Mutations in a nanobody designed against the transcriptional regulator KdgR

Target, KdgR from Pseudomonadota: MNYIVDSVDSALKLLSLVAEHPGLGVTELSNRLGINKSRTYRMLCTLEHNRFVLQDERTTTYALGPQAFVIGVAASQQNILVRAAQKHMLTLNQAINETVVLRVPEGLETVCVARCETTHQVRSVGSVGNRRPLSSGASGKLLLAFSQDAIRNEFFARMKHVPVAADAMAFADELSAVARKGYAMSAGEVTSGAVAIAVPVRDVSGEVVAALSISGPEARISRIEIPDYLERLQACSRQISAELGYTGGAGAPAPFQAQANKVA

Starting nanobody, numbered sequentially along the chain: EVQLVESGGGLVQPGGSLTLSCAASGSKLFVLDAAWYRQAPGKKRELVAEINVLGGTKYMDSVKGRFTISRDNAKNSVYLQMNSLRAEDTAVYYCAASILIFGRGSGDHWGQGTLVTVSS

Predicted complex (target, then binder):
């Protein structure tokens, strides 16, 4: 379709770039956008006029302005998944006092769309809107395990650089187990000393549309607590999924399958 | 790296009892799901019992009511209590588990097997 307005498209891409990389000036933004400096500056002026960005006068660098927050809050309140999840996530967070996060897939990344913080000083770092590779942590493994074949194929095609080929097979096996069990865990994979547990959130079609997770230090989330925390996380996910219209029951895990040559 | 070590097999009379144990060796690990399999001479390996991370269990029909699988998360150990043993229970019993290893992720592991012989 030839209805795309080029100047609007470019300005929105610039806004997204400022959101992703705060603290850049006109020259760096121009280089990353591939648009000349004069045009980039005019777009930044327009975005600043509408309070979507702010310039730090001391450094002449840009960050998101208050209108971005206003739009984000409105978008969050219009999002059925986030609305369905927020109260249940808060209830879970209050019961266990660990960080509870909701992530959705977007391309080969996960995006945090809701988060309830722990009151502990030692805690996981992140924010709503934070992006991470789909390969990263319990939420990434969960979403990748339940993703469409095309997404998994693209992920593994990019992962097949020579130095990591053996790790790709082991990772594929781990994802198969995640899909079979219906949960994913990470321990020290993203942050040393951190443990995370993730479970799927399903919509009315039965498709996994988000990962619900808890995370914290292994000192508080040890092998003794993990079964209880997983059960609570699964209960929370069932409540959210029910609000989205999901009525299916949990399936039984497949039995372990021995490799025929492992004993020879 | 990680090894599953079975113990508790041996010779027992029909109607007797045995407890099989399976312990994951190593530090900084957690046994997630586990199962016991068995293989009688000339037969295919079959699933006997399984226990998931939440403690949910499943059993093959021929052992229901006689065998009980359990776990001790503090010891990273899994057990199979076998009561009212019959000759047809004679087999090599194998422990299998999915194990989370800190820094490495999770993976499936198998023990070497322990022989249970039920004979008069």
């Amino acid at each position: 379709m030839n209805y795309i307005v080029d100047s609007v498209d470019s300005a929105l891409k610039l806004l997204s770039l400022v959101a992703e990389h705060p603290g850049l000036g006109v020259t760096e933004l121009s280089n990353r956008l591939g648009i000349n400096k004069s045009r980039t500056y005019r777009m930044l002026c327009t975005l600043e006029h509408n309070r979507f960005v702010l310039q730090d006068e001391r450094t002449t660098t840009y960050a998101l302005g208050p209108q971005a927050f206003v739009i984000g809050v409105a978008a969050s309140q219009q999002n059925i998944l986030v609305r369905a999840a927020q109260k249940h996530m808060l209830t879970l967070n209050q019961a266990i006092n660990e960080t509870v996060v909701l992530r959705v897939p977007e391309g080969l990344e996960t995006v945090c769309v809701a988060r309830c913080e722990t009151t502990h000083q030692v805690r996981s770092v992140g924010s709503v809107g934070n992006r991470r590779p789909l390969s990263s942590g319990a939420s990434g493994k969960l979403l990748l395990a339940f993703s469409q074949d095309a997404i998994r194929n693209e992920f593994f095609a990019r992962m097949k650089h020579v130095p990591v080929a053996a790790d790709a097979m082991a990772f594929a096996d781990e994802l198969s187990a995640v899909a079979r069990k219906g949960y994913a865990m990470s321990a020290g994979e993203v942050t040393s000393g951190a443990v995370a547990i993730a479970v799927p959130v399903r919509d009315v079609s039965g498709e996994v549309v988000a990962a619900l997770s808890i995370s914290g230090p292994e000192a508080r989330i040890s092998r003794i607590e993990i079964p209880d925390y997983l059960e609570r996380l699964q209960a929370c996910s069932r409540q959210i999924s029910a609000e989205l219209g999901y009525t299916g029951g949990a399936g039984a895990p497949a039995p372990f399958q021995a490799q025929a040559n492992k004993v020879a | 790296e990680v090894q599953l070590v079975e113990s508790g097999g041996g010779l027992v009379q029909p109607g007797g009892s045995l407890t099989l144990s399976c312990a994951a060796s190593g530090s900084k690990l957690f046994v997630l799901d586990a199962a016991w399999y068995r293989q009688a001479p000339g037969k295919k390996r079959e699933l006997v019992a399984e226990i998931n991370v939440l403690g949910g269990t499943k059993y093959m029909d021929s052992v229901k009511g006689r065998f009980t699988i359990s776990r001790d998360n503090a010891k990273n150990s899994v057990y199979l209590q076998m009561n009212s043993l019959r000759a047809e229970d004679t087999a090599v019993y194998y422990c299998a588990a999915s194990i989370l290893i800190f820094g490495r992720g999770s993976g499936d592991h198998w023990g070497q097997g322990t022989l249970v012989t039920v004979s008069s």

All structures here are predicted, and every binding outcome is inferred from them rather than measured.

(1) K28Y with G105Q is predicted to weaken binding greatly relative to the starting design. Binder Lys28, in CDR1, forms a salt bridge with target Glu218 that a neutral tyrosine cannot reproduce. In CDR3, glutamine adds a side chain where Gly105 only grazes target Glu174 and Glu189. The variant cannot be placed reliably on the target, so lost charge pairing and crowding are both inferences. The starting sequence remains the working design.

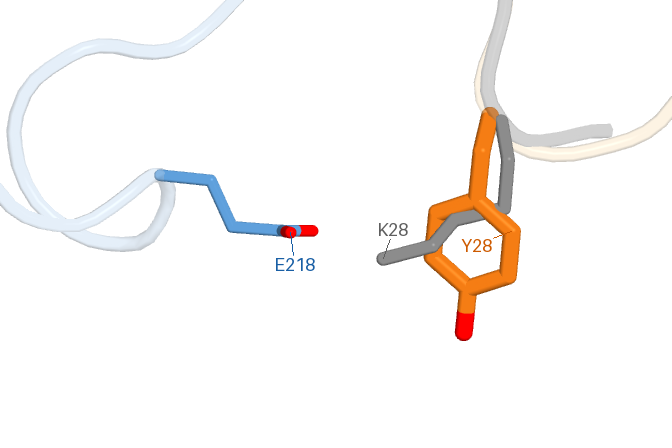
K28Y near target Glu218, overlaid on the earlier pose, with the old side chain gray, the new one orange and the target blue. Only one of the repeated predictions is pictured each time, with dashes for its possible hydrogen bonds; some don't hold up in repeat predictions, and the text doesn't count them.

(2) With A34F and F102H, the modelled interaction gets much weaker, and neither mutation is kept. Binder Phe102, in CDR3, rests against target Ala187, Val195 and Glu218, and the smaller, more polar histidine may cover this patch less well. Binder Ala34, in CDR1, scarcely reaches target Phe256, and a bulky ring there could disturb the nanobody's own packing. No dependable pose is available to separate these possibilities.

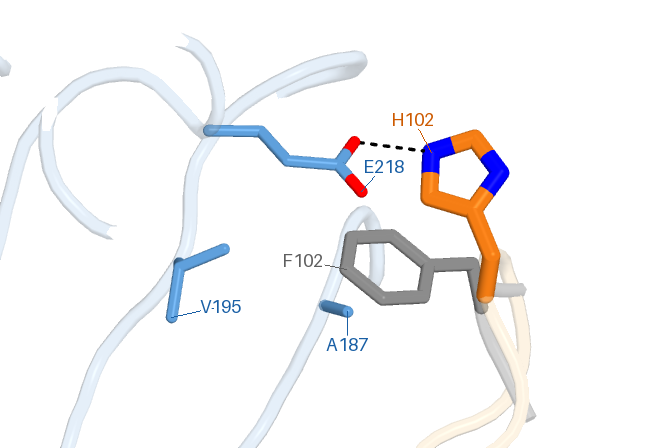
F102H with target Ala187, Val195 and Glu218.

(3) G103V and D108Y are expected to hurt binding severely and are dropped. The backbone of binder Gly103, in CDR3, hydrogen-bonds to the backbone of Ala187 in a target strand. Such pairing needs a close approach and suitable backbone angles, which a branched valine may prevent. Binder Asp108, also in CDR3, makes only marginal contact with target Arg180 and Phe256. The variant's placement is too uncertain to show what tyrosine does there.

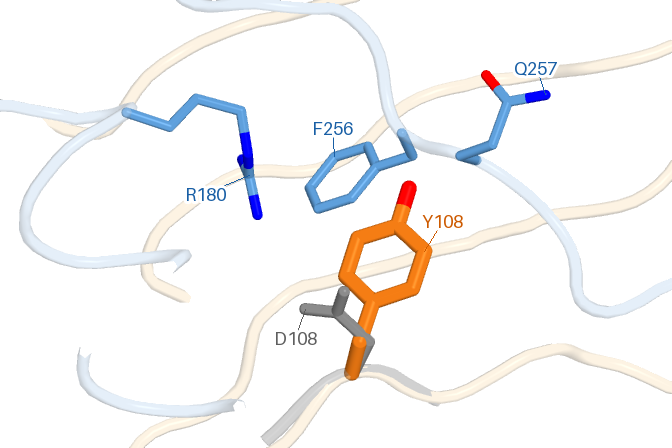
D108Y overlaid on the earlier pose, with target Arg180, Phe256 and Gln257.

(4) Combining L54V with G103I is predicted to impair binding sharply, leaving the working design unchanged. Binder Leu54, in CDR2, lies against Pro227, Leu230 and Glu231 on a target helix, and valine may be too short to fill that space. Isoleucine puts another branched residue at the backbone contact with target Ala187. Either could explain why the variant has no well-defined binding mode.

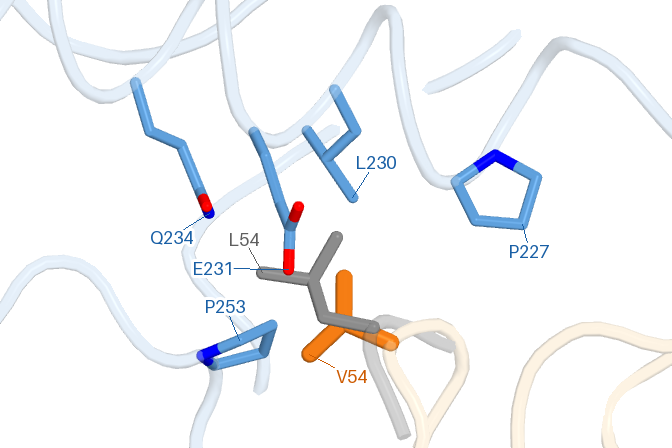
L54V with target Pro227, Leu230, Glu231, Gln234 and Pro253.

(5) D33S with K58T is predicted to weaken binding and is not retained. Binder Asp33, in CDR1, sits against target Phe256, while Lys58, in CDR2, just brushes target Pro253. Both replacements shorten a side chain and remove a charge. Serine may offer the target ring less surface, although the new contacts cannot be assigned with confidence.

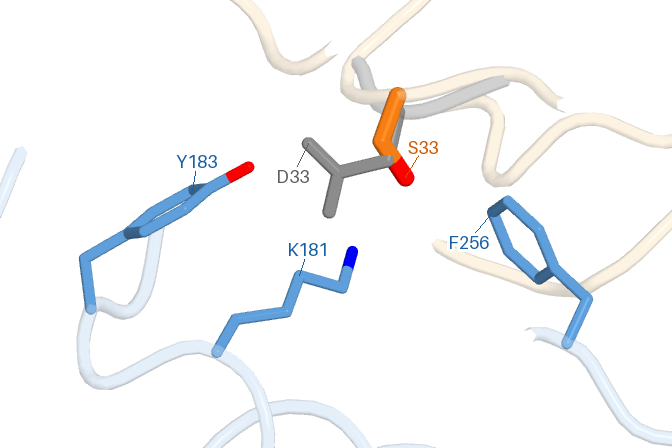
D33S overlaid on the earlier pose, with target Lys181, Tyr183 and Phe256.

(6) F102I and H109W make the modelled interaction far weaker and are set aside. Isoleucine keeps binder position 102 hydrophobic but lacks the flat ring that meets target Ala187, Val195 and Glu218, so shape may matter there. Binder His109, in CDR3, has no consistent target contact, and without a reliable pose any effect of tryptophan remains unexplained.

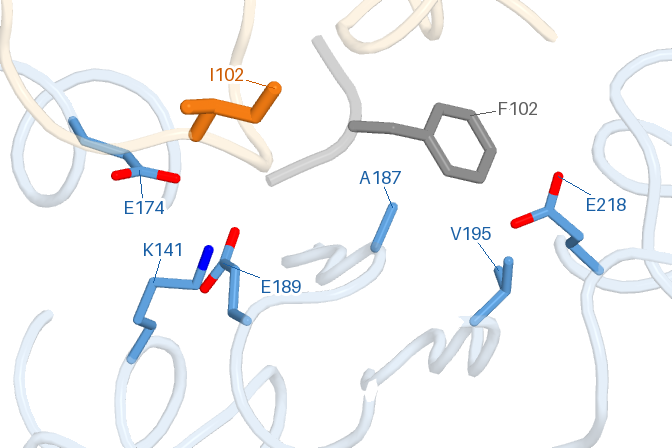
F102I overlaid on the earlier pose, with target Lys141, Glu174, Ala187, Glu189, Val195 and Glu218.

(7) For F30S with L54Y, a large loss of binding is predicted, and the working design stands. Binder Phe30, in CDR1, covers target Arg223, Ile226 and Pro227, next to the helical patch occupied by binder Leu54. Serine removes most of that nonpolar surface, while tyrosine may be too bulky for the leucine site. Two adjoining contacts change at once, and no convincing pose results.

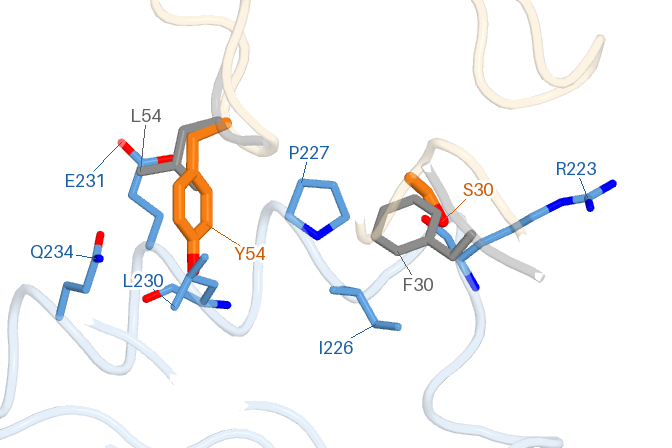
L54Y and F30S overlaid on the earlier pose, with target Arg223, Ile226, Pro227, Leu230, Glu231 and Gln234.

(8) G105N and D108W are predicted to impair binding heavily and are discarded. Both original CDR3 residues touch the target only lightly, Gly105 at target Glu174 and Glu189, and Asp108 at target Arg180 and Phe256. These contacts do not explain so large an effect, and the variant's position is unresolved. The larger side chains may alter the loop's conformation.

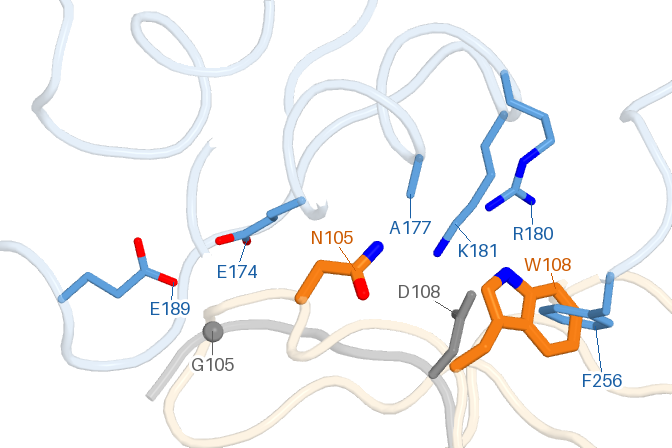
D108W and G105N overlaid on the earlier pose, with target Glu174, Ala177, Arg180, Lys181, Glu189 and Phe256.

(9) With D33R and G103P, the modelled interaction gets much weaker, so neither carries forward. Proline lacks a backbone amide hydrogen and restricts the chain, which plausibly disrupts the pairing of binder Gly103 with target Ala187. Arginine reverses the charge and adds length where binder Asp33 meets target Phe256. There is no trustworthy pose in which to check either effect.

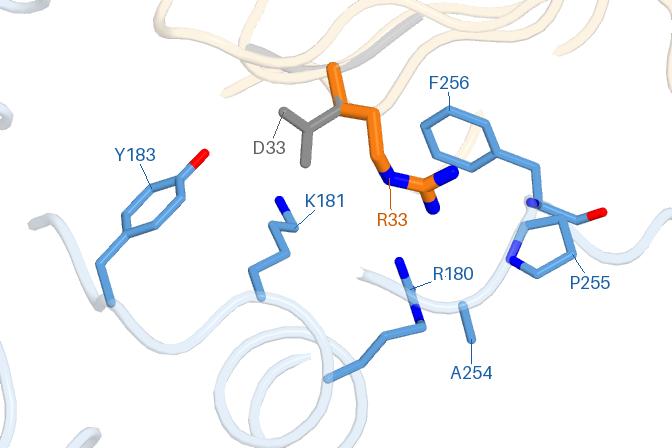
D33R overlaid on the earlier pose, with target Arg180, Lys181, Tyr183, Ala254, Pro255 and Phe256.

(10) Pairing D33R with A34V is expected to hurt binding greatly, and the pair is rejected. Both CDR1 positions lie by target Phe256, and the variant loses a defined pose even with binder Gly103 intact. Repulsion between the new arginine and nearby target Arg180 and Lys181 is one possible cause, but the added bulk of valine cannot be excluded.

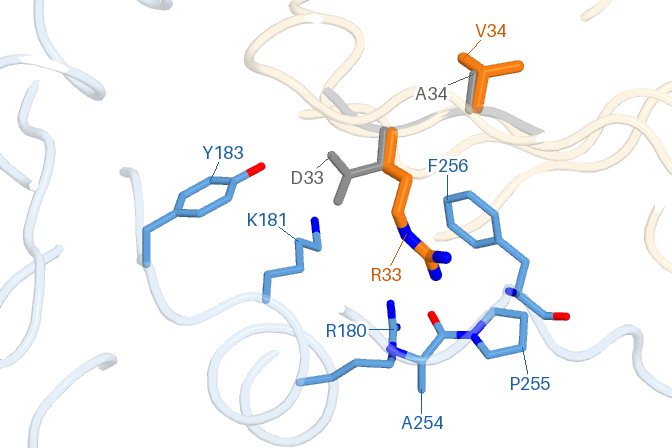
D33R and A34V overlaid on the earlier pose, with target Arg180, Lys181, Tyr183, Ala254, Pro255 and Phe256.

(11) K58M and S106T are predicted to impair binding and are not adopted. Binder Ser106, in CDR3, hydrogen-bonds through its backbone to Glu174 on a target helix. Threonine keeps the hydroxyl but adds a methyl group that may shift this geometry. Methionine removes the charge of binder Lys58, which is only in glancing contact with target Pro253. The resulting contacts are uncertain.

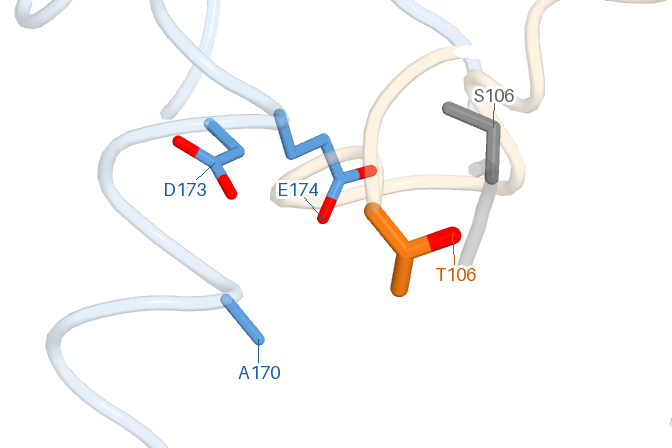
S106T overlaid on the earlier pose, with target Ala170, Asp173 and Glu174.

(12) E50M with S98Q is predicted to strengthen binding, and this variant becomes the working design. In CDR2, binder Glu50 hardly touches target Pro255, whereas Met50 settles against target Phe256, a suitable partner for its nonpolar side chain. In CDR3, Gln98 keeps the hydrogen bond to target Lys181 and the Phe256 contact that serine makes. Binder Ala74 and Asp108 also gain contacts with target Ile224 and Gln259, respectively. The added packing may explain the gain, but neither mutation is tested alone.

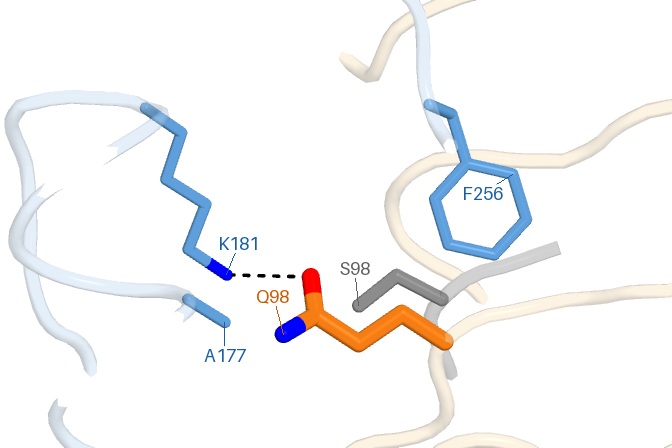
S98Q with target Ala177, Lys181 and Phe256.

(13) L54I and S106G make the modelled interaction far weaker than that of the new working design, and both are dropped. Binder Ser106 now hydrogen-bonds to target Glu174 through both backbone and side chain. Glycine removes the hydroxyl and may loosen the loop. Isoleucine branches closer to the backbone than binder Leu54 and may fit less well against target Pro227, Leu230 and Glu231. The variant has no reliable pose to confirm either reading.

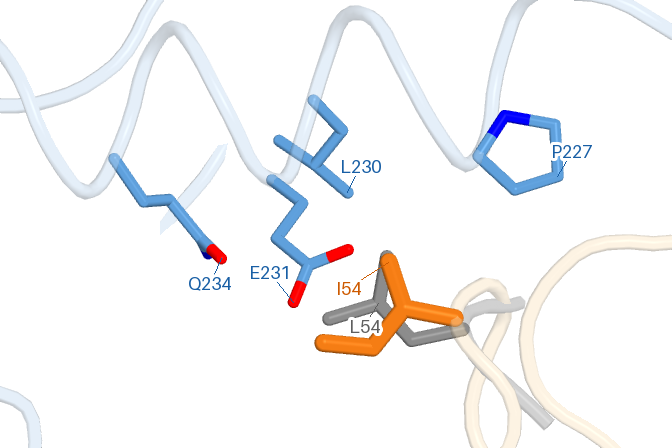
L54I with target Pro227, Leu230, Glu231 and Gln234.

(14) A97E with D108L is expected to hurt binding severely and is not kept. In the working design, binder Asp108 contacts target Phe256, Ala258 and Gln259 and hydrogen-bonds to the Gln259 backbone, which a leucine side chain cannot do. Binder Ala97, in CDR3, only skims target Phe256, and glutamate may introduce a poorly accommodated charge. The variant's orientation on the target is unclear.

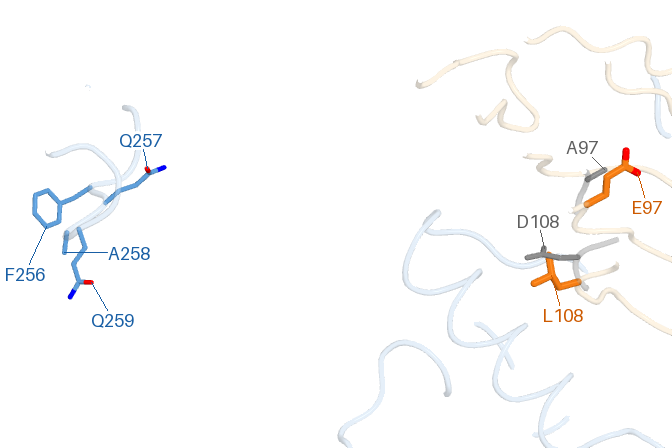
D108L and A97E with target Phe256, Gln257, Ala258 and Gln259.

(15) K28R and F102Y are predicted to improve binding, and both enter the working design. Binder Arg28 preserves the salt bridge to target Glu218, though without the lysine's packing against it. Binder Phe102 contacts target Ala187, Val195 and Glu218, whereas Tyr102 lies against Ala187, Gly188 and Gly193 and hydrogen-bonds to target Ser192 and the Gly193 backbone. Keeping the ring while offering a hydroxyl to this target loop is a plausible source of the gain, although arginine may contribute.

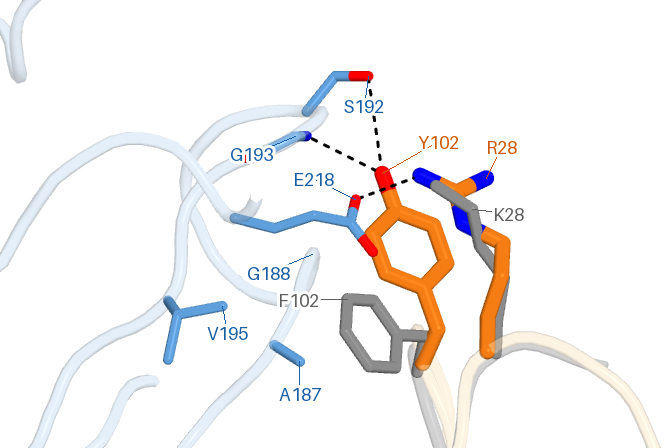
F102Y and K28R with target Ala187, Gly188, Ser192, Gly193, Val195 and Glu218.

(16) With M50E and Q98D, the modelled interaction gets stronger, and both mutations carry forward. Binder position 50 returns to glutamate and has no persistent target contact. Binder Asp98 replaces the glutamine's hydrogen bond to target Lys181 with a salt bridge. Both positions give up their packing against target Phe256, which suggests that pairing with the lysine's charge outweighs that loss. The separate effects of the two mutations are unknown.

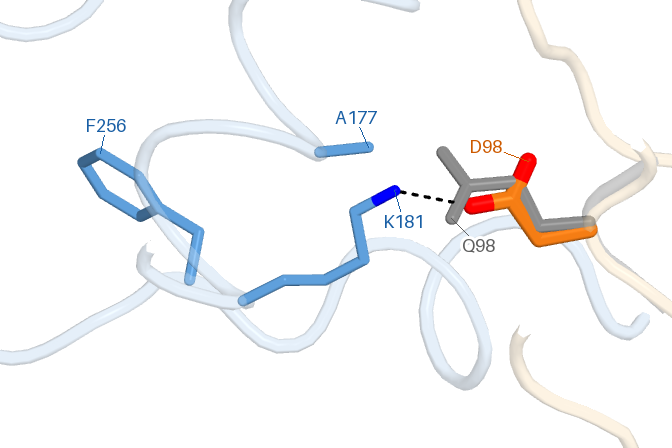
Q98D with target Ala177, Lys181 and Phe256.

(17) L54Y with D108W is predicted to weaken binding greatly, so the working design is unchanged. Binder Leu54 rests on target Pro227 and Leu230. Tyr54 instead contacts target Leu230 and Glu231 and hydrogen-bonds to Gln234, losing the proline contact. Binder Asp108 lightly touches target Gln259, while Trp108 finds no steady partner. Neither the new hydrogen bond nor added packing of binder Ala74 against target Ile224 rescues the variant. A poorer fit on the helix or an effect of tryptophan on CDR3 could be responsible.

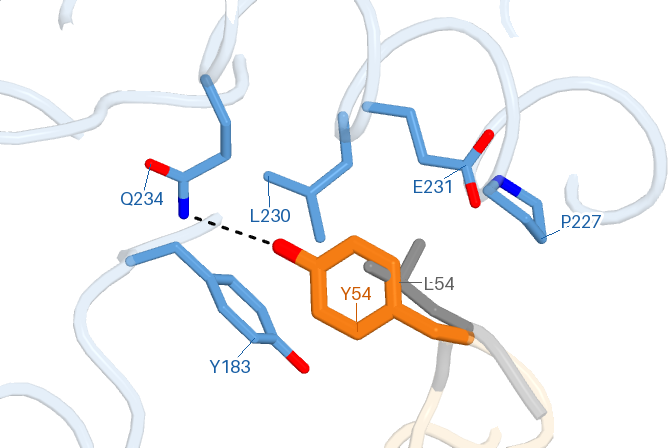
L54Y with target Tyr183, Pro227, Leu230, Glu231 and Gln234.

The best design overall is variant 16, which differs from the start by K28R, S98D and F102Y. Its interface is modelled with confidence, and it is predicted to bind far more strongly than the starting nanobody.

Final nanobody: EVQLVESGGGLVQPGGSLTLSCAASGSRLFVLDAAWYRQAPGKKRELVAEINVLGGTKYMDSVKGRFTISRDNAKNSVYLQMNSLRAEDTAVYYCAADILIYGRGSGDHWGQGTLVTVSS

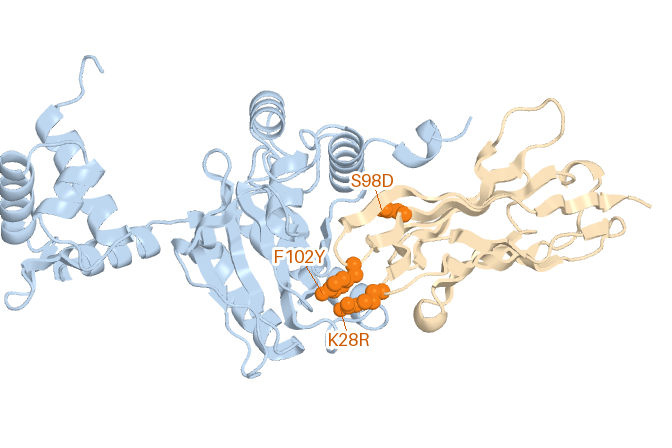
The final complex, with the target pale blue, the binder pale orange and the side chains that differ from the start as orange spheres.

Against KdgR, the predictions favor a binder whose CDR3 lies along the target strand from Met185 to Ala187. Binder Leu100 supplies nonpolar packing there, Gly103 pairs with the backbone, and Tyr102 combines an aromatic ring with a hydroxyl that reaches target Ser192 and Gly193. The small binder residues Gly105 and Ser106 hydrogen-bond to target Glu189 and Glu174, respectively. Complementary charges are favored at two sites: a positive side chain at binder position 28 for target Glu218, and a negative one at position 98 for target Lys181. Hydrophobic binder residues cover much of the rest, with Phe30 on target Arg223 and Ile226, Leu32 on Met185, Val53 on Tyr183, and Leu54 on Pro227 and Leu230. The framework backbone at Asn73 and Ala74 adds hydrogen bonds to target Arg223.

The predictions disfavor replacing binder Gly103, Gly105 or Ser106, exchanging Leu54 for valine, isoleucine or tyrosine, and placing histidine or isoleucine at position 102. They also disfavor losing the charge at position 28 or the ring at 30, arginine or serine at 33, larger residues at 34, and bulky hydrophobic residues at 108. Because every variant carries two mutations, these cautions are best supported where a position recurs with different partners, as Leu54, Gly103 and Asp108 do.